Student: The target is a DUF3319 domain-containing protein from a Vibrio bacterium: MPILCSVGRKRESSGSPQAENFNGYALKNDTGEANTWYCFFNGRLIKGSKIAIQKHIEAYIIAKQKAEQQRK

The starting antibody Fv is: VH: EVQLLESGGGLVQPGGSLRLSCAASGFTFSKHDMAWVRQAPGKGLEWVSRIDWFNGNTHYADSVKGRFTISRDNSKNTLYLQMNSLRAEDTAVYYCAGLTPPDYYGGLIFLYYYFAHWGQGTLVTVSS VL: DIQMTQSPSSLSASVGDRVTITCRASQSVSSFLAWYQQKPGKAPKLLIYKASSLHTGVPSRFSGSGSGTEFSLTISGLQPDDFATYYCQQSKSNPWTFGQGTKVEIK

The two are predicted to dock like this:
Amino acid sequence: MPILCSVGRKRESSGSPQAENFNGYALKNDTGEANTWYCFFNGRLIKGSKIAIQKHIEAYIIAKQKAEQQRK
Amino acid sequence: EVQLLESGGGLVQPGGSLRLSCAASGFTFSKHDMAWVRQAPGKGLEWVSRIDWFNGNTHYADSVKGRFTISRDNSKNTLYLQMNSLRAEDTAVYYCAGLTPPDYYGGLIFLYYYFAHWGQGTLVTVSS
Amino acid sequence: DIQMTQSPSSLSASVGDRVTITCRASQSVSSFLAWYQQKPGKAPKLLIYKASSLHTGVPSRFSGSGSGTEFSLTISGLQPDDFATYYCQQSKSNPWTFGQGTKVEIK
Repeated sequence: MPILCSVGRKRESSGSPQAENFNGYALKNDTGEANTWYCFFNGRLIKGSKIAIQKHIEAYIIAKQKAEQQRK
Repeated sequence: EVQLLESGGGLVQPGGSLRLSCAASGFTFSKHDMAWVRQAPGKGLEWVSRIDWFNGNTHYADSVKGRFTISRDNSKNTLYLQMNSLRAEDTAVYYCAGLTPPDYYGGLIFLYYYFAHWGQGTLVTVSS
Repeated sequence: DIQMTQSPSSLSASVGDRVTITCRASQSVSSFLAWYQQKPGKAPKLLIYKASSLHTGVPSRFSGSGSGTEFSLTISGLQPDDFATYYCQQSKSNPWTFGQGTKVEIK
């Protein structure tokens, strides 16, 4: 089968699946679109842009560090 | 007002097949995870299957994996459960369930796995 | 899998009583726990999510508490409408599992 037949038989395949580890959290994007990144974070799924997910994780890490310092 | 209306239950012989449907209204169906939960007569609740709205991924309880297929048609606001190779232990009321609405915060969508919306159920009886 | 164990299996109570149902997880579920009410012949209803948050339209006499492995549902001032079976459910990890149920009956 030529390359065109291969393309014609391909279905629902995301264009460029992406994955990244960020501070121990697995970020994934099944479609390659900018706002379809997702991460399982603290027992729930969060979805959006990679930058928005990263900012959320960073805020959590900072808050956790502050709480640990205050216990000391 | 959210409504979930199941149909397609009935009496079927072991080894048989049945397809359940769930018509949804009152919310943006295409943006909600959907699930099936069943309850055998006189017994507790058992999660059966879930389909994710954001990527279409499917998840199954081990007891039904390989035999049941969850699917959705967003153009019809309908959830489906194809049940094959049915066994007596599959006898139950099958509930269509919608998970809690997402939260939107900081440019993100937060998904939760609590069953906020339930249909009235459809009875599936697997007996000779 | 995370096993959810409820106690008691059933209880008898009078209108006006304070009742408490407990739910234990075989491993930590953090605060990812829900409570449901189910009446005979009816679908379950979500009462409590995130261990202690009241779902919309649920009367304030219902409250949830706990985290980790130990959780409680309390009904303060039991009403005739509250005689039902109650289920806990963990949403921390697949497969999502329910407790066996606690039946609350009229004394």

Tutor: All structures and outcomes here come from computation, so they reflect predicted interfaces rather than measured affinities.

Student: Numbering each chain sequentially, the first step changes heavy tryptophan 53 to glutamate in CDR-H2 and heavy leucine 108 to tyrosine in CDR-H3. What happens?

Tutor: Neither original residue has known partners, because the starting antibody cannot be placed reliably. The predicted effect is negative. Placement stays uncertain, so no contacts explain the drop.

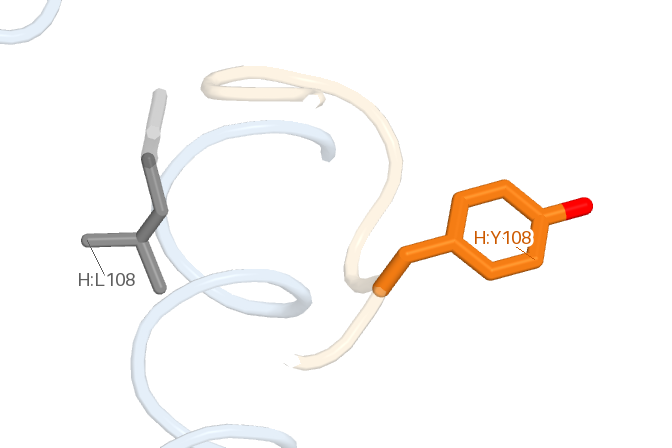
Heavy leucine 108 to tyrosine, with the old side chain overlaid in gray and the new in orange; target residues, blue elsewhere, are too distant to draw. Dashes in these pictures mark polar contacts in a single prediction; some don't hold up in repeat predictions, and the text doesn't count them.

Student: What about heavy leucine 108 to phenylalanine with heavy tyrosine 112 to tryptophan?

Tutor: Again there are no dependable contacts to start from. The pair scores below the parent sequence, still the original antibody, and the bulkier loop finds no settled position either.

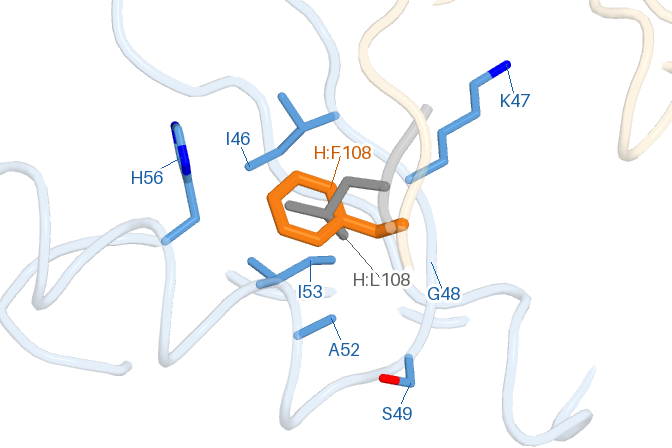
Heavy leucine 108 to phenylalanine, near target Ile46, Ala52, Ile53 and His56.

Student: And heavy leucine 111 to glutamine?

Tutor: This CDR-H3 leucine also has no established partner. The substitution is predicted to boost binding and enters the parent sequence. A defined pose emerges, with heavy Gln111 hydrogen bonding backbone to backbone with Leu45, on a target strand. Leucine has the same backbone, so the benefit may be indirect, perhaps through the loop's shape.

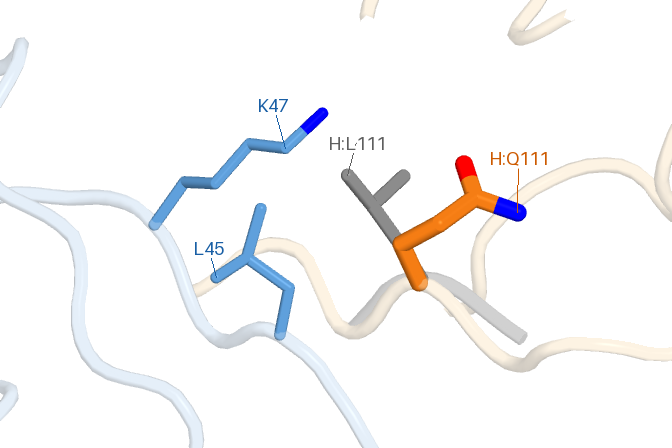
Heavy leucine 111 to glutamine, with target Leu45 and Lys47.

Student: How does heavy tryptophan 53 to tyrosine fare?

Tutor: The tryptophan only grazes target Lys47. Tyrosine scores above it and is carried forward. The smaller ring makes the same faint contact, leaving the gain unexplained.

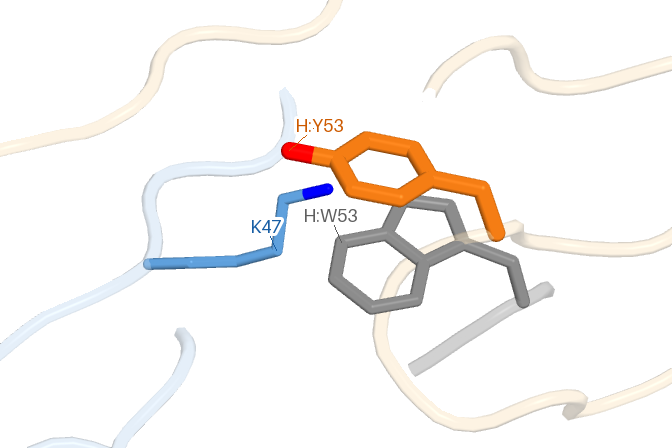
Heavy tryptophan 53 to tyrosine, beside target Lys47.

Student: Next come heavy leucine 108 to threonine and heavy isoleucine 109 to leucine.

Tutor: Heavy Leu108 nestles against target Ile46 and the helix residues Ala52, Ile53 and His56. Heavy Ile109 rests on target Lys47 and shares a backbone hydrogen bond with it. The predicted effect is strongly negative, and the pose becomes unreliable. Threonine may be too short and polar for that largely hydrophobic patch, or losing isoleucine's strand-favoring branch may loosen the backbone pairing.

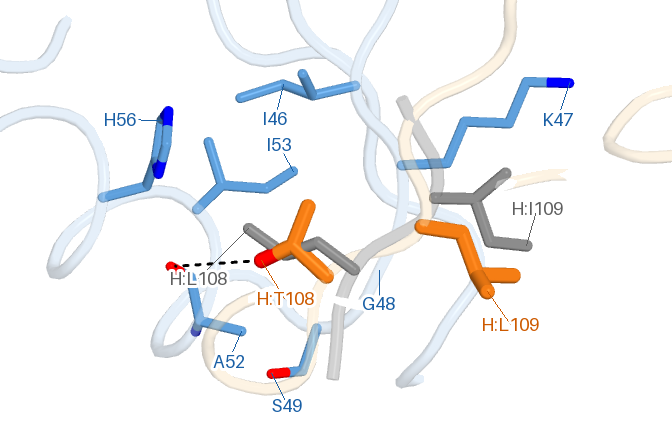
Heavy leucine 108 to threonine and isoleucine 109 to leucine, with target Ile46, Lys47, Ala52, Ile53 and His56.

Student: What of heavy leucine 108 to asparagine with heavy phenylalanine 110 to tyrosine?

Tutor: Heavy Phe110 lies against target Arg44, Ile46 and His56, sharing the last two with heavy Leu108. This variant scores far below the parent sequence and has no trustworthy placement. Both substitutions add polar groups that are probably costly to bury, though their effects cannot be separated.

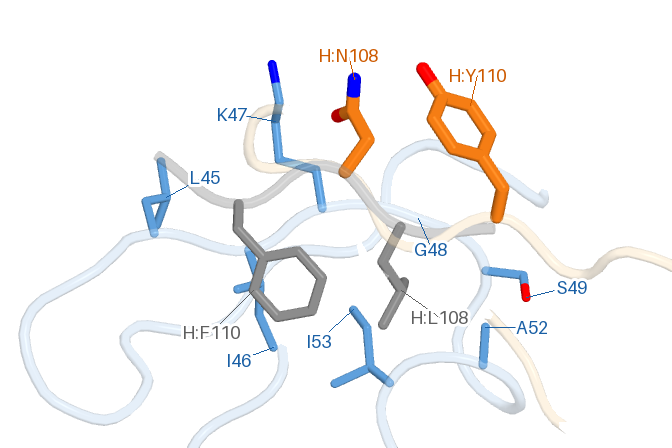
Heavy leucine 108 to asparagine and phenylalanine 110 to tyrosine, with target Ile46, Ala52 and Ile53.

Student: Suppose heavy phenylalanine 54 goes to asparagine and heavy tyrosine 112 to aspartate?

Tutor: The phenylalanine, in CDR-H2, contacts target Tyr38 and Lys47, while the tyrosine leans on target Arg44 and hydrogen bonds to it. Together the substitutions are predicted to boost binding, and both stay. The pose shifts: heavy Asp112 forms a salt bridge with Arg44, heavy Asn54 just brushes Lys47, and heavy Asp33 and Asp52 gain salt bridges to that lysine. Better charge pairing is a plausible reason, but neither substitution can take sole credit.

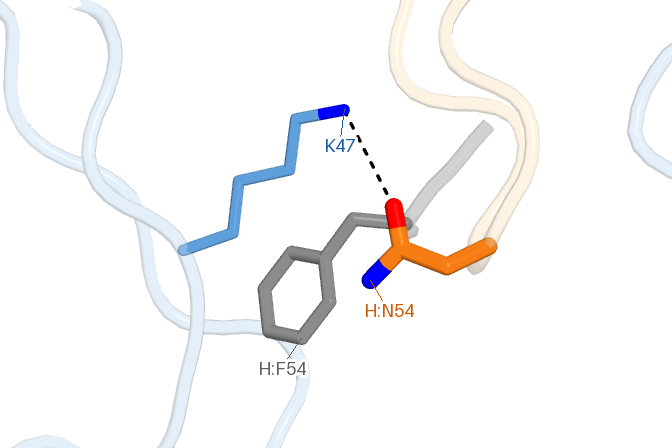
Heavy phenylalanine 54 to asparagine near target Lys47, with the earlier antibody overlaid on the new pose.

Student: Does heavy asparagine 57 to serine matter?

Tutor: This CDR-H2 asparagine sits against target Tyr38. The predicted effect is neutral, so the parent sequence stands. Serine makes only a glancing contact with target Asp30, suggesting that the asparagine's packing contributes little.

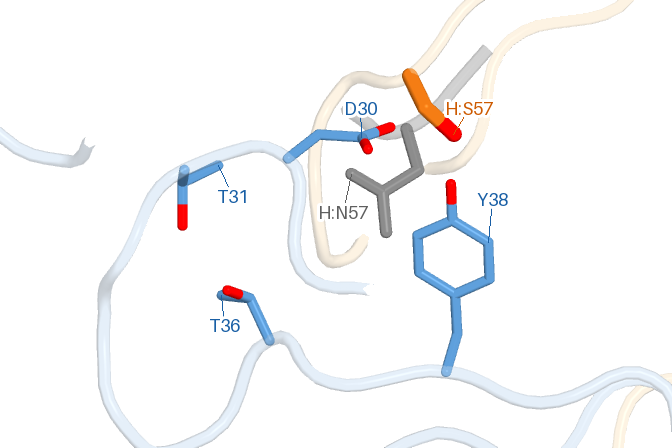
Heavy asparagine 57 to serine, with target Asp30, Thr36 and Tyr38.

Student: How about heavy phenylalanine 110 to glutamate and heavy aspartate 112 to lysine?

Tutor: Both touch target Arg44, the aspartate through its salt bridge, and the ring also covers target Ile46 and His56. The pair is predicted to diminish binding sharply, and no clear pose survives. Glutamate probably cannot replace the ring's nonpolar surface, and lysine would put a positive charge beside the arginine. Either could be responsible.

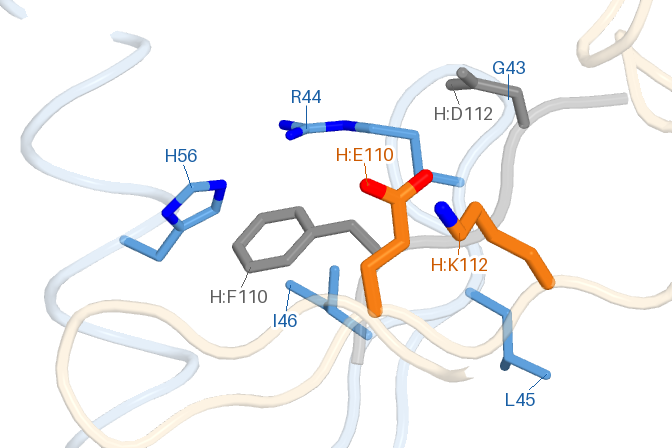
Heavy phenylalanine 110 to glutamate and aspartate 112 to lysine, with target Arg44, Ile46 and His56.

Student: And heavy glutamine 111 to glutamate?

Tutor: The glutamine pairs through its backbone with target Leu45. Glutamate scores far below it. It keeps that bond and gains a salt bridge to target Lys47, but the pose moves and heavy Asp33 and Asp52 lose theirs. New contacts arise, including light Phe32 on target Phe40 and light Lys50 on target Arg44, yet apparently fail to compensate. The added acid seems to compete for a lysine that already has partners.

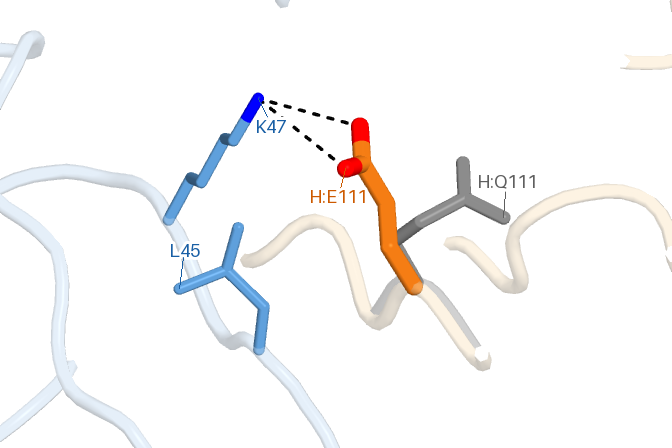
Heavy glutamine 111 to glutamate, with target Leu45 and Lys47.

Student: What does heavy tyrosine 113 to valine do?

Tutor: The CDR-H3 tyrosine rests on target Phe40 and Leu45. Predicted binding is essentially unchanged, and the substitution is not kept. Valine has no lasting target contact, but heavy Asn57 now hydrogen bonds to the backbone of target Thr36, and heavy His59 meets target Tyr38. These may offset the missing ring.

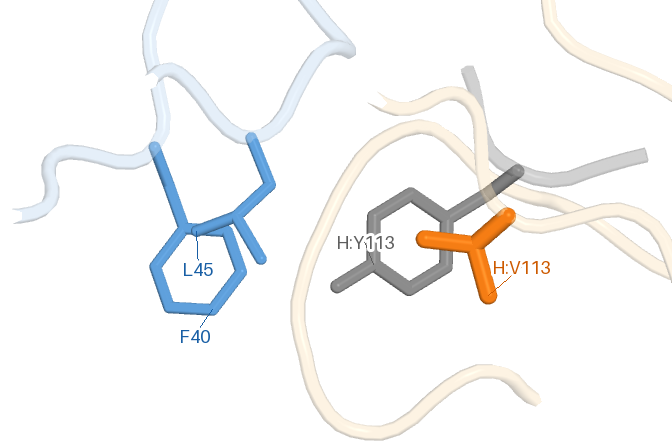
Heavy tyrosine 113 to valine, with target Phe40 and Leu45.

Student: What about heavy leucine 108 to phenylalanine by itself?

Tutor: The leucine still occupies the patch of target Ile46, Ala52, Ile53 and His56. The predicted effect is strongly negative, leaving the antibody without a convincing placement. Since phenylalanine is hydrophobic too, size and shape probably matter here as well.

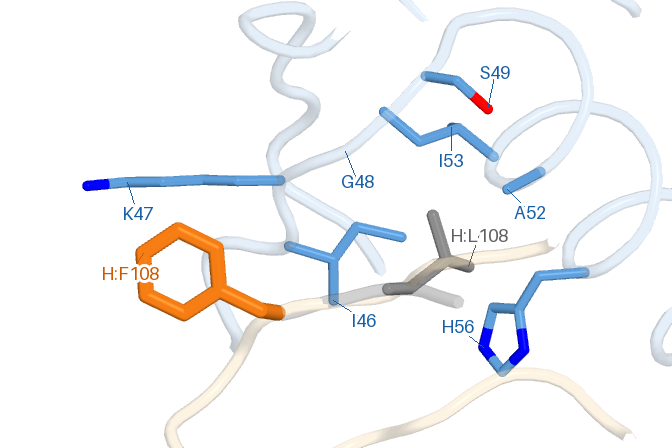
Heavy leucine 108 to phenylalanine, with target Ile46, Ala52, Ile53 and His56.

Student: And heavy tyrosine 53 to phenylalanine with heavy tyrosine 113 to asparagine?

Tutor: The first tyrosine skims target Lys47, and the second contacts target Phe40 and Leu45. This combination scores above the parent sequence and replaces it. Heavy Phe53 still skims Lys47, while heavy Asn113 hydrogen bonds to the backbone of Gly43 in a target loop. As the pose shifts, heavy Asn57 trades target Tyr38 for the Thr36 backbone, and heavy His59 reaches Tyr38. Valine at 113 brings similar gains without improvement, so the Gly43 bond may be the difference, though position 53 could contribute.

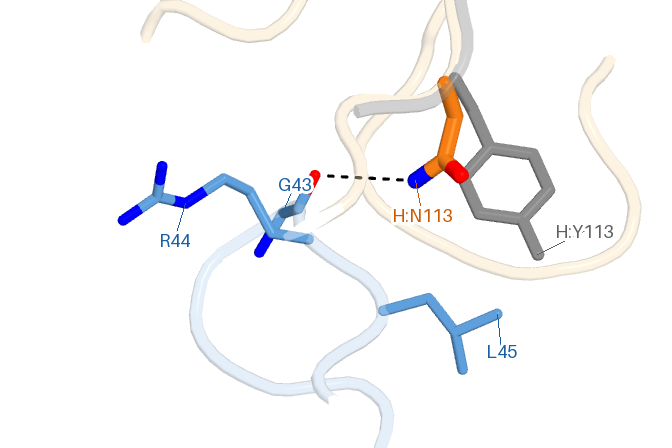
Heavy tyrosine 113 to asparagine near target Gly43, Arg44 and Leu45, with the earlier antibody overlaid on the new pose.

Student: What happens with light asparagine 94 to aspartate?

Tutor: This CDR-L3 residue touches target Phe40. The variant scores level with the parent sequence and is set aside. Aspartate, similar in shape, preserves the contact, and heavy Asn57 loses its bond to target Thr36 at no evident cost.

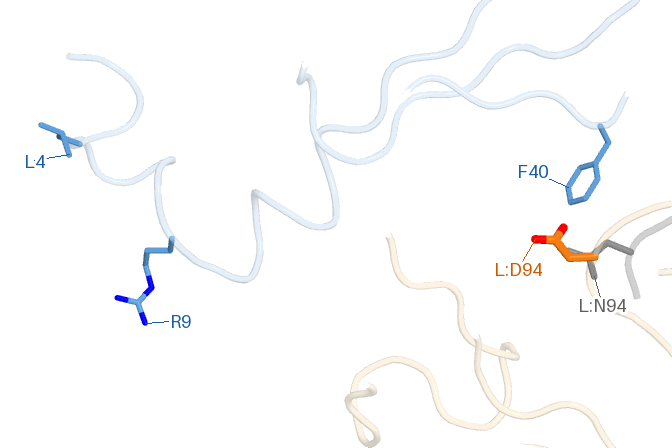
Light asparagine 94 to aspartate, with target Leu4, Arg9 and Phe40.

Student: And heavy aspartate 103 to glutamine with heavy leucine 108 to glutamate?

Tutor: Heavy Asp103, in CDR-H3, forms a salt bridge with target Arg44, and heavy Leu108 now fits against target Gly48, Ala52, Ile53 and His56. The substitutions are predicted to diminish binding greatly, and the pose is no longer credible. Losing the charge pair, pushing an acid into a hydrophobic patch, or both could explain it.

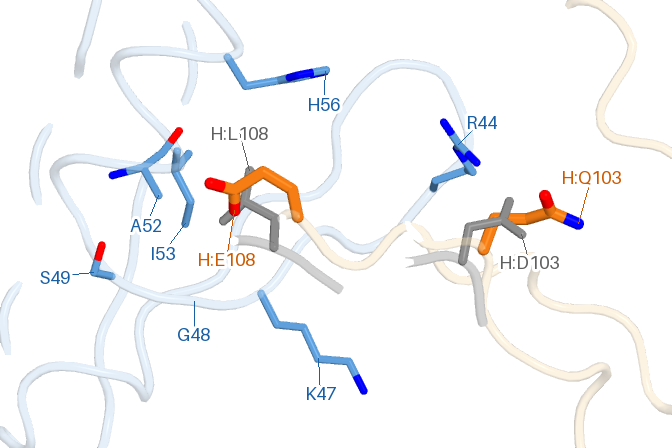
Heavy aspartate 103 to glutamine and leucine 108 to glutamate, overlaid on the parent pose with target Arg44, Ala52, Ile53 and His56.

Student: Which design is best overall?

Tutor: The one with heavy Phe53, Asn54, Gln111, Asp112 and Asn113, which scores far above the start and has a confidently predicted interface: VH: EVQLLESGGGLVQPGGSLRLSCAASGFTFSKHDMAWVRQAPGKGLEWVSRIDFNNGNTHYADSVKGRFTISRDNSKNTLYLQMNSLRAEDTAVYYCAGLTPPDYYGGLIFQDNYFAHWGQGTLVTVSS VL: DIQMTQSPSSLSASVGDRVTITCRASQSVSSFLAWYQQKPGKAPKLLIYKASSLHTGVPSRFSGSGSGTEFSLTISGLQPDDFATYYCQQSKSNPWTFGQGTKVEIK

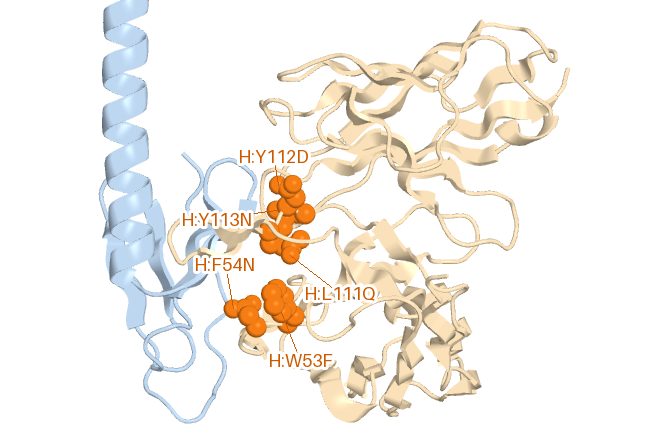
The final complex, with the target pale blue, the antibody pale orange and substituted side chains as orange spheres.

Student: So what does this target want from a binder?

Tutor: The predictions favor a CDR-H3 running along the target strand, with heavy Ile109 and Gln111 pairing through their backbones with target Lys47 and Leu45. Beside them, they favor leucine at heavy 108 against the helix and phenylalanine at heavy 110 over target Ile46 and His56.

The target's basic residues suit acidic partners: heavy Asp33 and Asp52 for Lys47, and heavy Asp103 for Arg44, with heavy Asp112 alongside. Small polar side chains fit at heavy 54 and 113, which in the final model hydrogen bond to target Lys47 and Gly43. Heavy 57 and light 94 appear more forgiving.

The predictions argue against an aromatic ring at heavy 108 and an extra acid at heavy 111. Polar replacements at heavy 108 or 110, and lysine at heavy 112, also look worth avoiding, though that evidence comes only from paired substitutions.